Student: The target is a BolA family transcriptional regulator from a Rickettsiales bacterium. The site is mostly helical, with adjoining loop and strand residues.

Target: MLEKKRIEEILNISFAPSFLQVIDNSKDHEGHVGVKGNHGETHFYIKMNSDLFKQLNKVQMHQKVYTVLKEEFDRGLHAVQLDLN

Starting nanobody: QVQLQESGGGLVQAGGSLRLSCAASGRTDSLYSMGWFRQAPGKEREFVAAITLSSGITNYADSVKGRFTISRDNAKNTVYLQMNSLKPEDTAVYYCAAAEFEGGVDPDIYWGQGTQVTVSS

Predicted starting complex, target first:
Amino acid sequence: MLEKKRIEEILNISFAPSFLQVIDNSKDHEGHVGVKGNHGETHFYIKMNSDLFKQLNKVQMHQKVYTVLKEEFDRGLHAVQLDLN
Amino acid sequence: QVQLQESGGGLVQAGGSLRLSCAASGRTDSLYSMGWFRQAPGKEREFVAAITLSSGITNYADSVKGRFTISRDNAKNTVYLQMNSLKPEDTAVYYCAAAEFEGGVDPDIYWGQGTQVTVSS
Repeated sequence: MLEKKRIEEILNISFAPSFLQVIDNSKDHEGHVGVKGNHGETHFYIKMNSDLFKQLNKVQMHQKVYTVLKEEFDRGLHAVQLDLN
Repeated sequence: QVQLQESGGGLVQAGGSLRLSCAASGRTDSLYSMGWFRQAPGKEREFVAAITLSSGITNYADSVKGRFTISRDNAKNTVYLQMNSLKPEDTAVYYCAAAEFEGGVDPDIYWGQGTQVTVSS
């Protein structure tokens, strides 16, 4: 299941962003080294510009994104690094 | 809980126009955004356009900016995609999508069944 693609679809439909970049920074794809667990974290970087953020402070912006991605966190998304404007 | 029904697809010559409709039914009062994605044969589904239902903010994929316009009729729980200056590369199945946020129990995105758009040269 492509978590990155689900995240992109959710953010595009939810925030109508003028810019969106989603990067999978999880270390689980560095190679086929076998069963060595990486650091056990699904980690994404998200840069997003949206007019929905124009009147919000950074805490409010982060809260909206976490709320929108709640199902992904319930599915096992561990961490996101957000760059919201 | 929410059903999306697309209509308006068809065959059109390059340079022509089509207007797609998507009617939402069921528990629509929790929807906050609707939009369109498309999928050409052998390709991944890609974003086309979205509109927020309360504020009317729109966004478009770069490939359709200036040619496509998304709009909403709130009274009918319907969104429209006006597609002008169509090109053969716009050929795809177009899917309506809707975002619901109410507490994280249901799917993040509802999808319609799709409507075929074919643009001939």

Tutor: The structures are modelled, so every effect on binding is a prediction, not a measurement. Each nanobody mutant is compared with the template, the best design so far.

Student: Take T to A at position 52 and I to T at position 57, in CDR2. T52 grazes target S14, A16 and L52; I57 rests on target D51 and L52. What happens?

Tutor: The prediction comes out level. A52 skims target A16, while T57 meets target S18 and hydrogen-bonds to D51, perhaps offsetting lost hydrophobic contact.

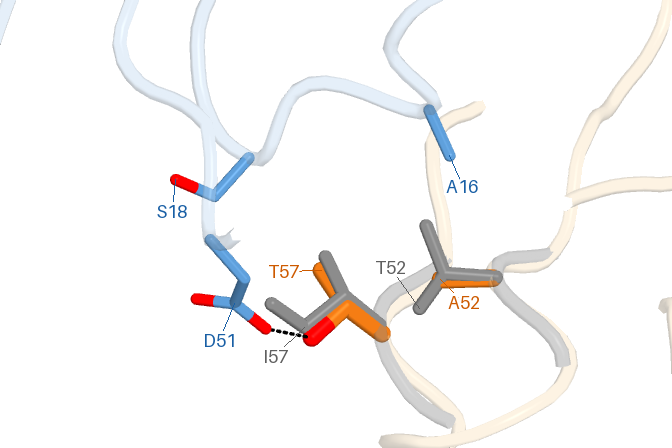
T to A at position 52 and I to T at position 57, with old side chains gray, new ones orange, and target A16, S18 and D51 blue. Only one of the repeated predictions is pictured each time, with dashes for its possible hydrogen bonds; a bond that most other predictions lack is treated as absent in the text.

Student: In CDR3, what about V to T at position 105 with P to F at position 107? V105 brushes target E71; P107 has no lasting contact.

Tutor: This mutant comes out ahead and becomes the template. T105 grazes target T67, F107 lies against target S14 and V68, and binder F101 gains target K64. The new ring plausibly helps by covering helical surface, though neither mutation is tested alone.

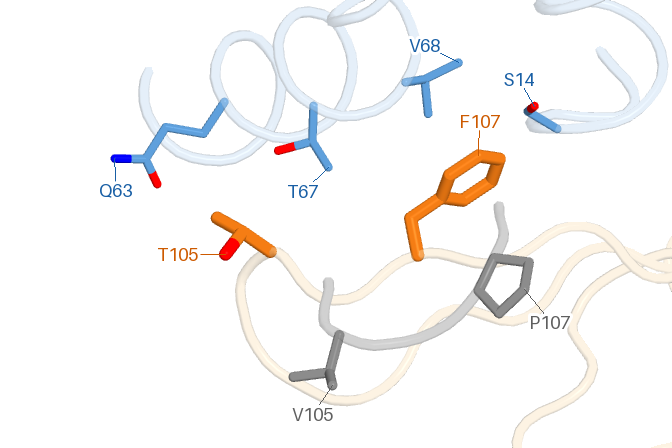
V to T at position 105 and P to F at position 107, with target S14, Q63, T67 and V68.

Student: And S to W at position 33? This CDR1 serine hydrogen-bonds to the backbone of target I13.

Tutor: It falls far behind in the prediction. No reliable pose emerges; tryptophan probably cannot fit so near the target backbone.

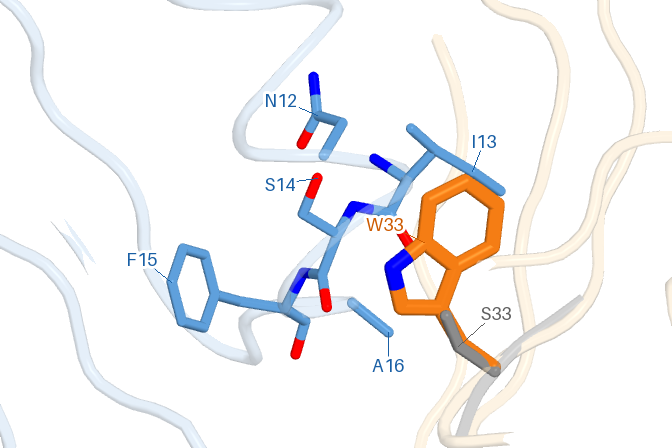
S to W at position 33, overlaid on the template's pose, with target N12 through A16.

Student: I to L at position 57, where isoleucine contacts target D51?

Tutor: Essentially a tie, so the template stays. Leucine contacts target D51 and L52, but binder Y32 and S55 lose hydrogen bonds, possibly cancelling any gain.

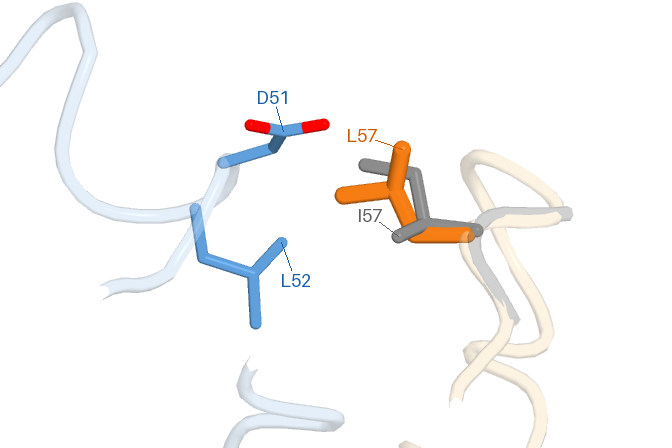
I to L at position 57, with target D51 and L52.

Student: CDR2's N59 hydrogen-bonds to target N12 and leans on A16. How does N to Y at position 59 fare?

Tutor: It comes out behind, with its placement uncertain. A bulky ring may be a poor substitute for the compact, hydrogen-bonding amide.

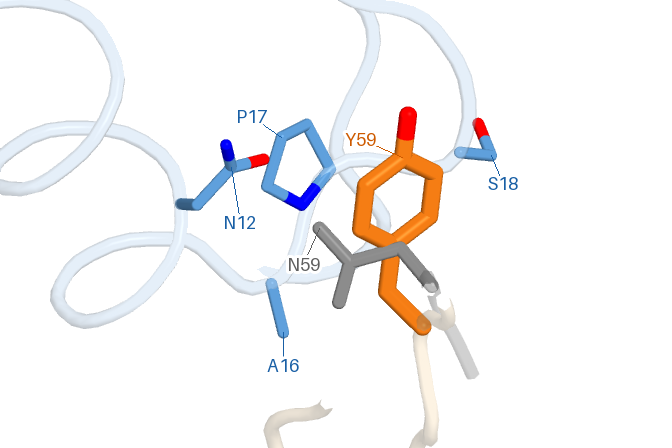
N to Y at position 59, with target N12, A16, P17 and S18.

Student: What about G to S at position 104, in CDR3? The glycine's backbone hydrogen-bonds to target K64.

Tutor: The prediction puts it ahead, making it the template. Serine only brushes target Q63, K64 and T67, but binder I109 now meets target I10. Being less flexible than glycine, it may settle the loop.

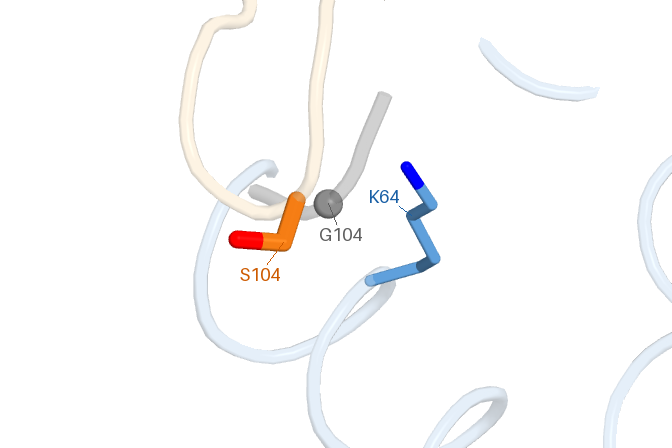
G to S at position 104, with target K64.

Student: I to M at position 51 with F to P at position 101? I51, in CDR2, grazes target A16; F101, in CDR3, nestles among target S14, F15, L52, K64 and V68.

Tutor: That pair comes out behind. M51 still grazes A16, but P101 holds no stable contact, and nearby packing rearranges. Losing the ring from a largely hydrophobic patch probably hurts, though methionine may contribute.

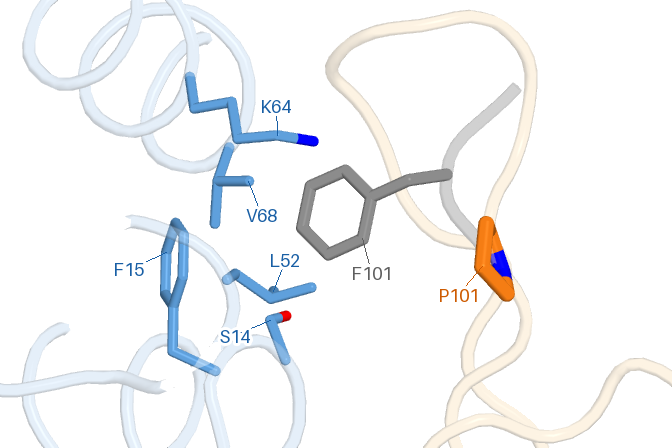
F to P at position 101, with target S14, F15, L52, K64 and V68.

Student: S to P at position 33, replacing the serine bonded to target I13's backbone?

Tutor: Far behind. Proline touches target I13 through A16 and L52, yet cannot donate a hydrogen bond. Binder Y32 also loses its contact with target F15 and its bond to L52. The added packing apparently cannot compensate.

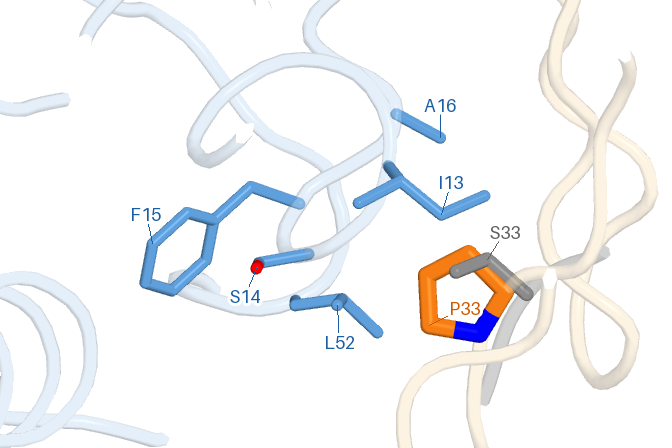
S to P at position 33, with target I13 through A16 and L52.

Student: And S to D at position 33 with T to S at position 105? S33 has that backbone bond, while T105 skims target Q63 and T67.

Tutor: This mutant lands far behind, without a dependable pose. Aspartate could repel a backbone carbonyl and be costly to bury, although the two mutations aren't separated.

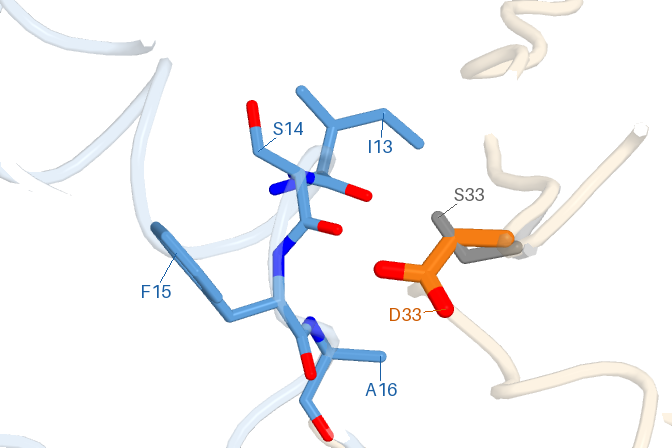
S to D at position 33, overlaid on the template's pose, with target I13 through A16.

Student: T to Y at position 52? The threonine lightly touches target F15 and A16.

Tutor: The prediction leaves it far behind. Tyrosine reaches target L52, but binder Y32 loses its bond there and its F15 contact, and binder A99 loses target S14. The ring probably crowds its neighbours.

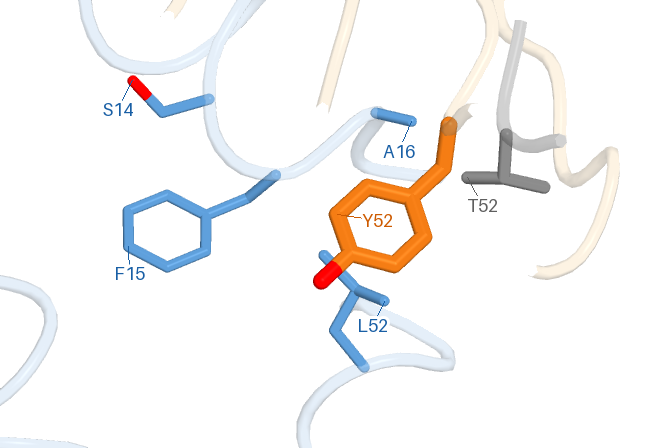
T to Y at position 52, with target S14, F15, A16 and L52.

Student: CDR1's G35 just reaches target I13. What does G to Q at position 35 do?

Tutor: It comes out far behind, and no convincing pose appears. There is probably too little room for glutamine beside I13.

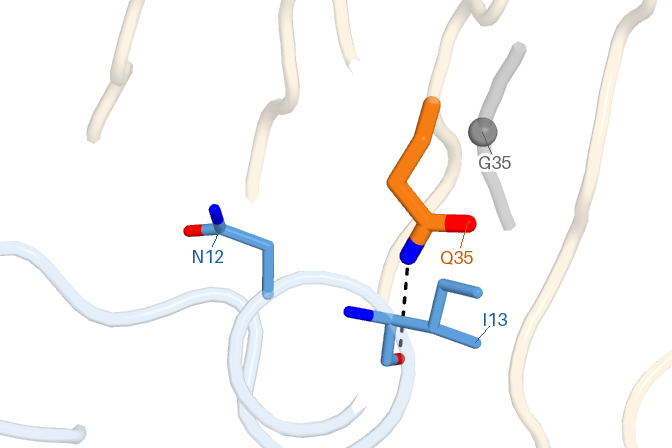
G to Q at position 35, with target N12 and I13.

Student: I to L at position 51, where isoleucine grazes target A16?

Tutor: Behind in the prediction. Leucine grazes A16 too, while binder I109 loses target I10. The local contacts don't explain it.

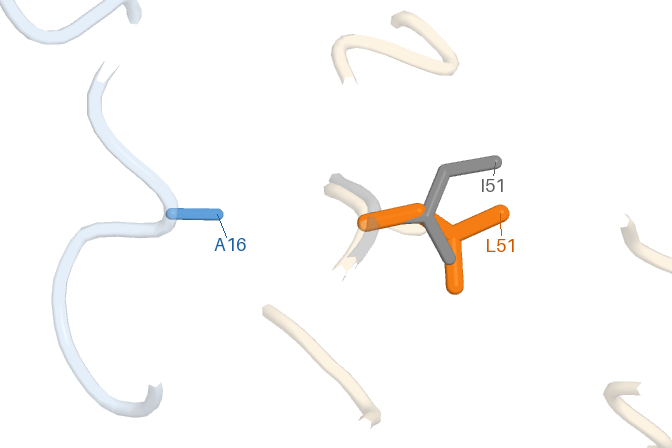
I to L at position 51, with target A16.

Student: How about I to R at position 57, which sits against target D51?

Tutor: It ends up far behind. Arginine forms a salt bridge with D51 and meets target S18, but binder I109 loses target I10. Since threonine and leucine are tolerated, the long, charged side chain may be hard to accommodate.

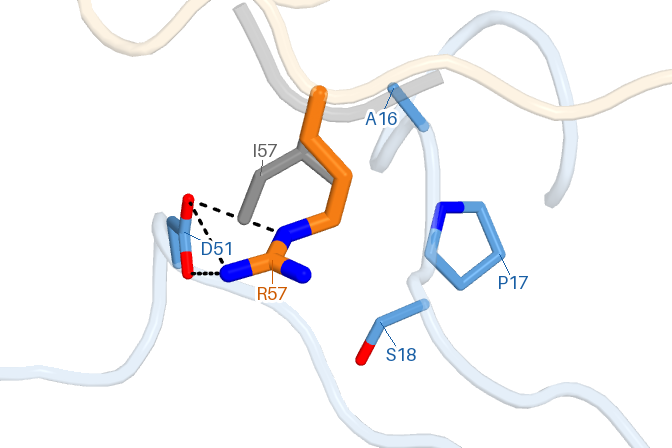
I to R at position 57, with target A16, P17, S18 and D51.

Student: Y to R at position 32 with T to I at position 58? CDR1's Y32 contacts target F15 and L52, hydrogen-bonding to S50 and L52's backbone. CDR2's T58 has no persistent contact.

Tutor: They come out about even, leaving the template unchanged. Neither new residue holds the target. The pose shifts, bringing binder T52 and I57 against target L52, which may compensate.

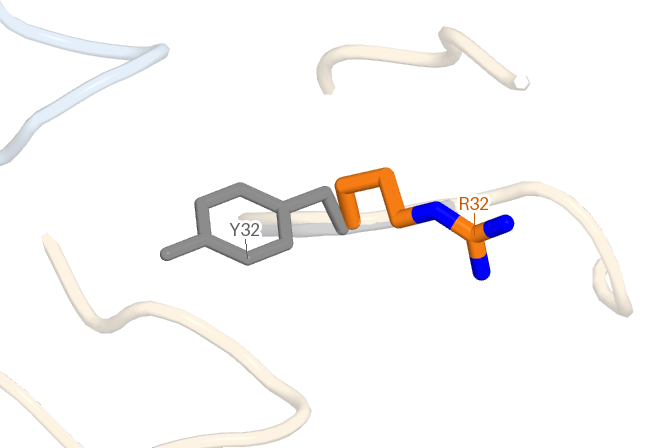
Y to R at position 32, with no target residue near enough to draw.

Student: A to H at position 50 with F to V at position 107? CDR2's A50 skims target N12, I13 and A16; F107 covers target I10, S14 and V68.

Tutor: Far behind, with no trustworthy placement. Histidine may crowd the helix while valine leaves hydrophobic surface uncovered; either could be responsible.

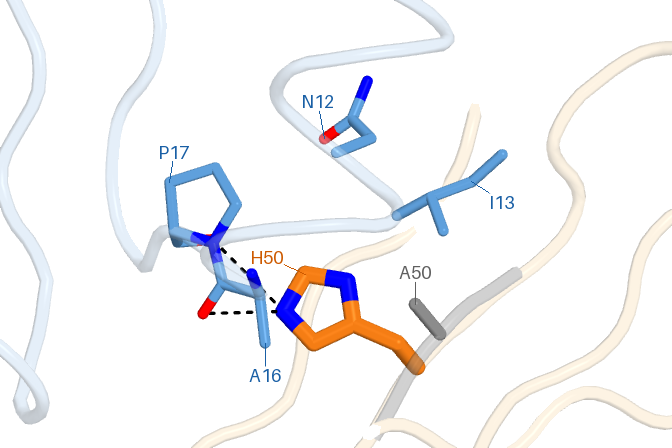
A to H at position 50, with target N12, I13, A16 and P17.

Student: And T to A at position 52 by itself, where threonine brushes target F15 and A16?

Tutor: It comes out ahead and becomes the template. Alanine only grazes A16, so no new contact explains it; given tyrosine's result, smaller may fit better. The earlier tie involves a different template and a second mutation.

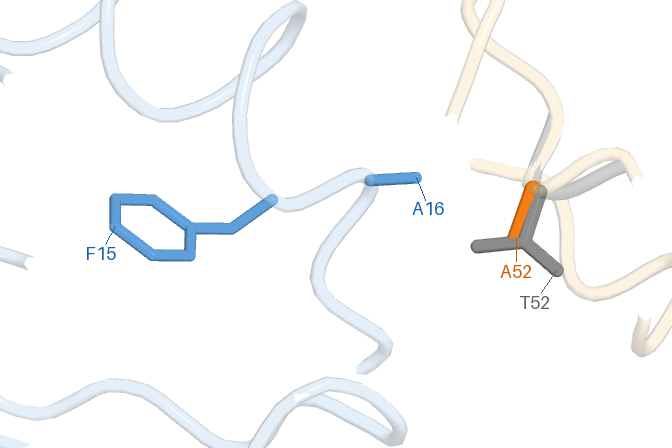
T to A at position 52, with target F15 and A16.

Student: N to Y at position 59 with F to I at position 101? N59 rests on target A16 and P17, bonding to P17's backbone; F101 occupies the patch around target F15, L52 and V68.

Tutor: This pair falls far behind, its pose unresolved. The tyrosine alone is unfavorable on an earlier template, and isoleucine probably fills the patch less well.

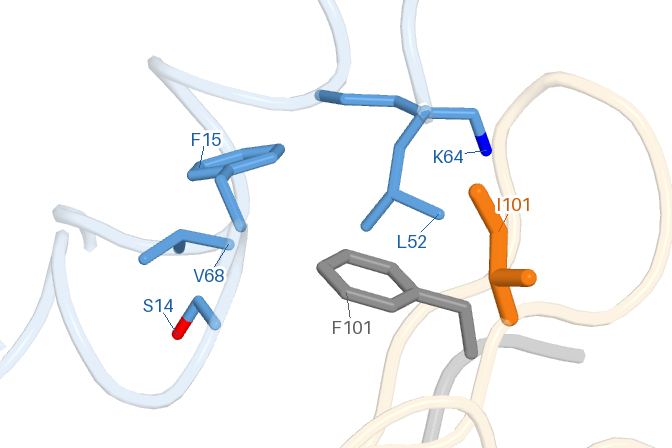
F to I at position 101, with target S14, F15, L52, K64 and V68.

Student: Which design is best overall?

Tutor: This one: QVQLQESGGGLVQAGGSLRLSCAASGRTDSLYSMGWFRQAPGKEREFVAAIALSSGITNYADSVKGRFTISRDNAKNTVYLQMNSLKPEDTAVYYCAAAEFEGSTDFDIYWGQGTQVTVSS

It carries T to A at position 52, G to S at position 104, V to T at position 105 and P to F at position 107. It comes out far ahead of the start in the prediction, with moderate confidence in its interface.

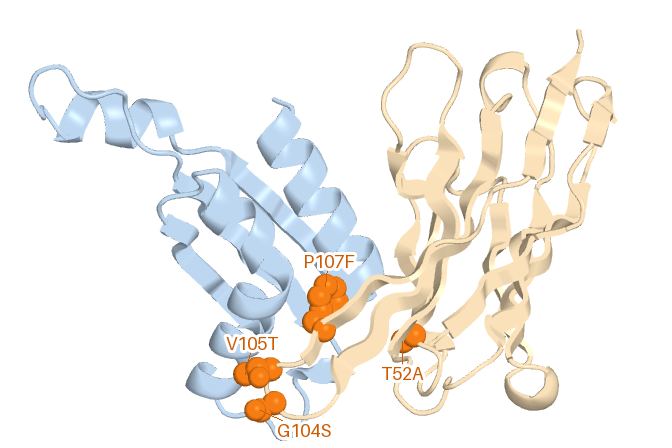
The final complex, with the target pale blue, the binder pale orange and mutated side chains as orange spheres.

Student: So what does this target want from a binder?

Tutor: The predictions favor aromatic rings at binder positions 101 and 107, covering target I10, S14, F15, L52 and V68, though that evidence comes from paired mutations. They favor compact hydrogen-bond donors, S33 and N59, facing the target backbone, plus alanine at 52 and serine at 104. Framework F37 and F47 lie along the helix bearing target E9, N12 and I13, but go untested.

On the binder, keep isoleucine at 51 and a modest, uncharged residue at 57; Y32 seems replaceable if the pose shifts. Avoid bulk at 33, 35, 52, 59 and possibly 50, proline or probably aspartate at 33, and arginine at 57. Extra contacts, even a salt bridge, tend not to improve predicted binding when they disturb the surrounding fit.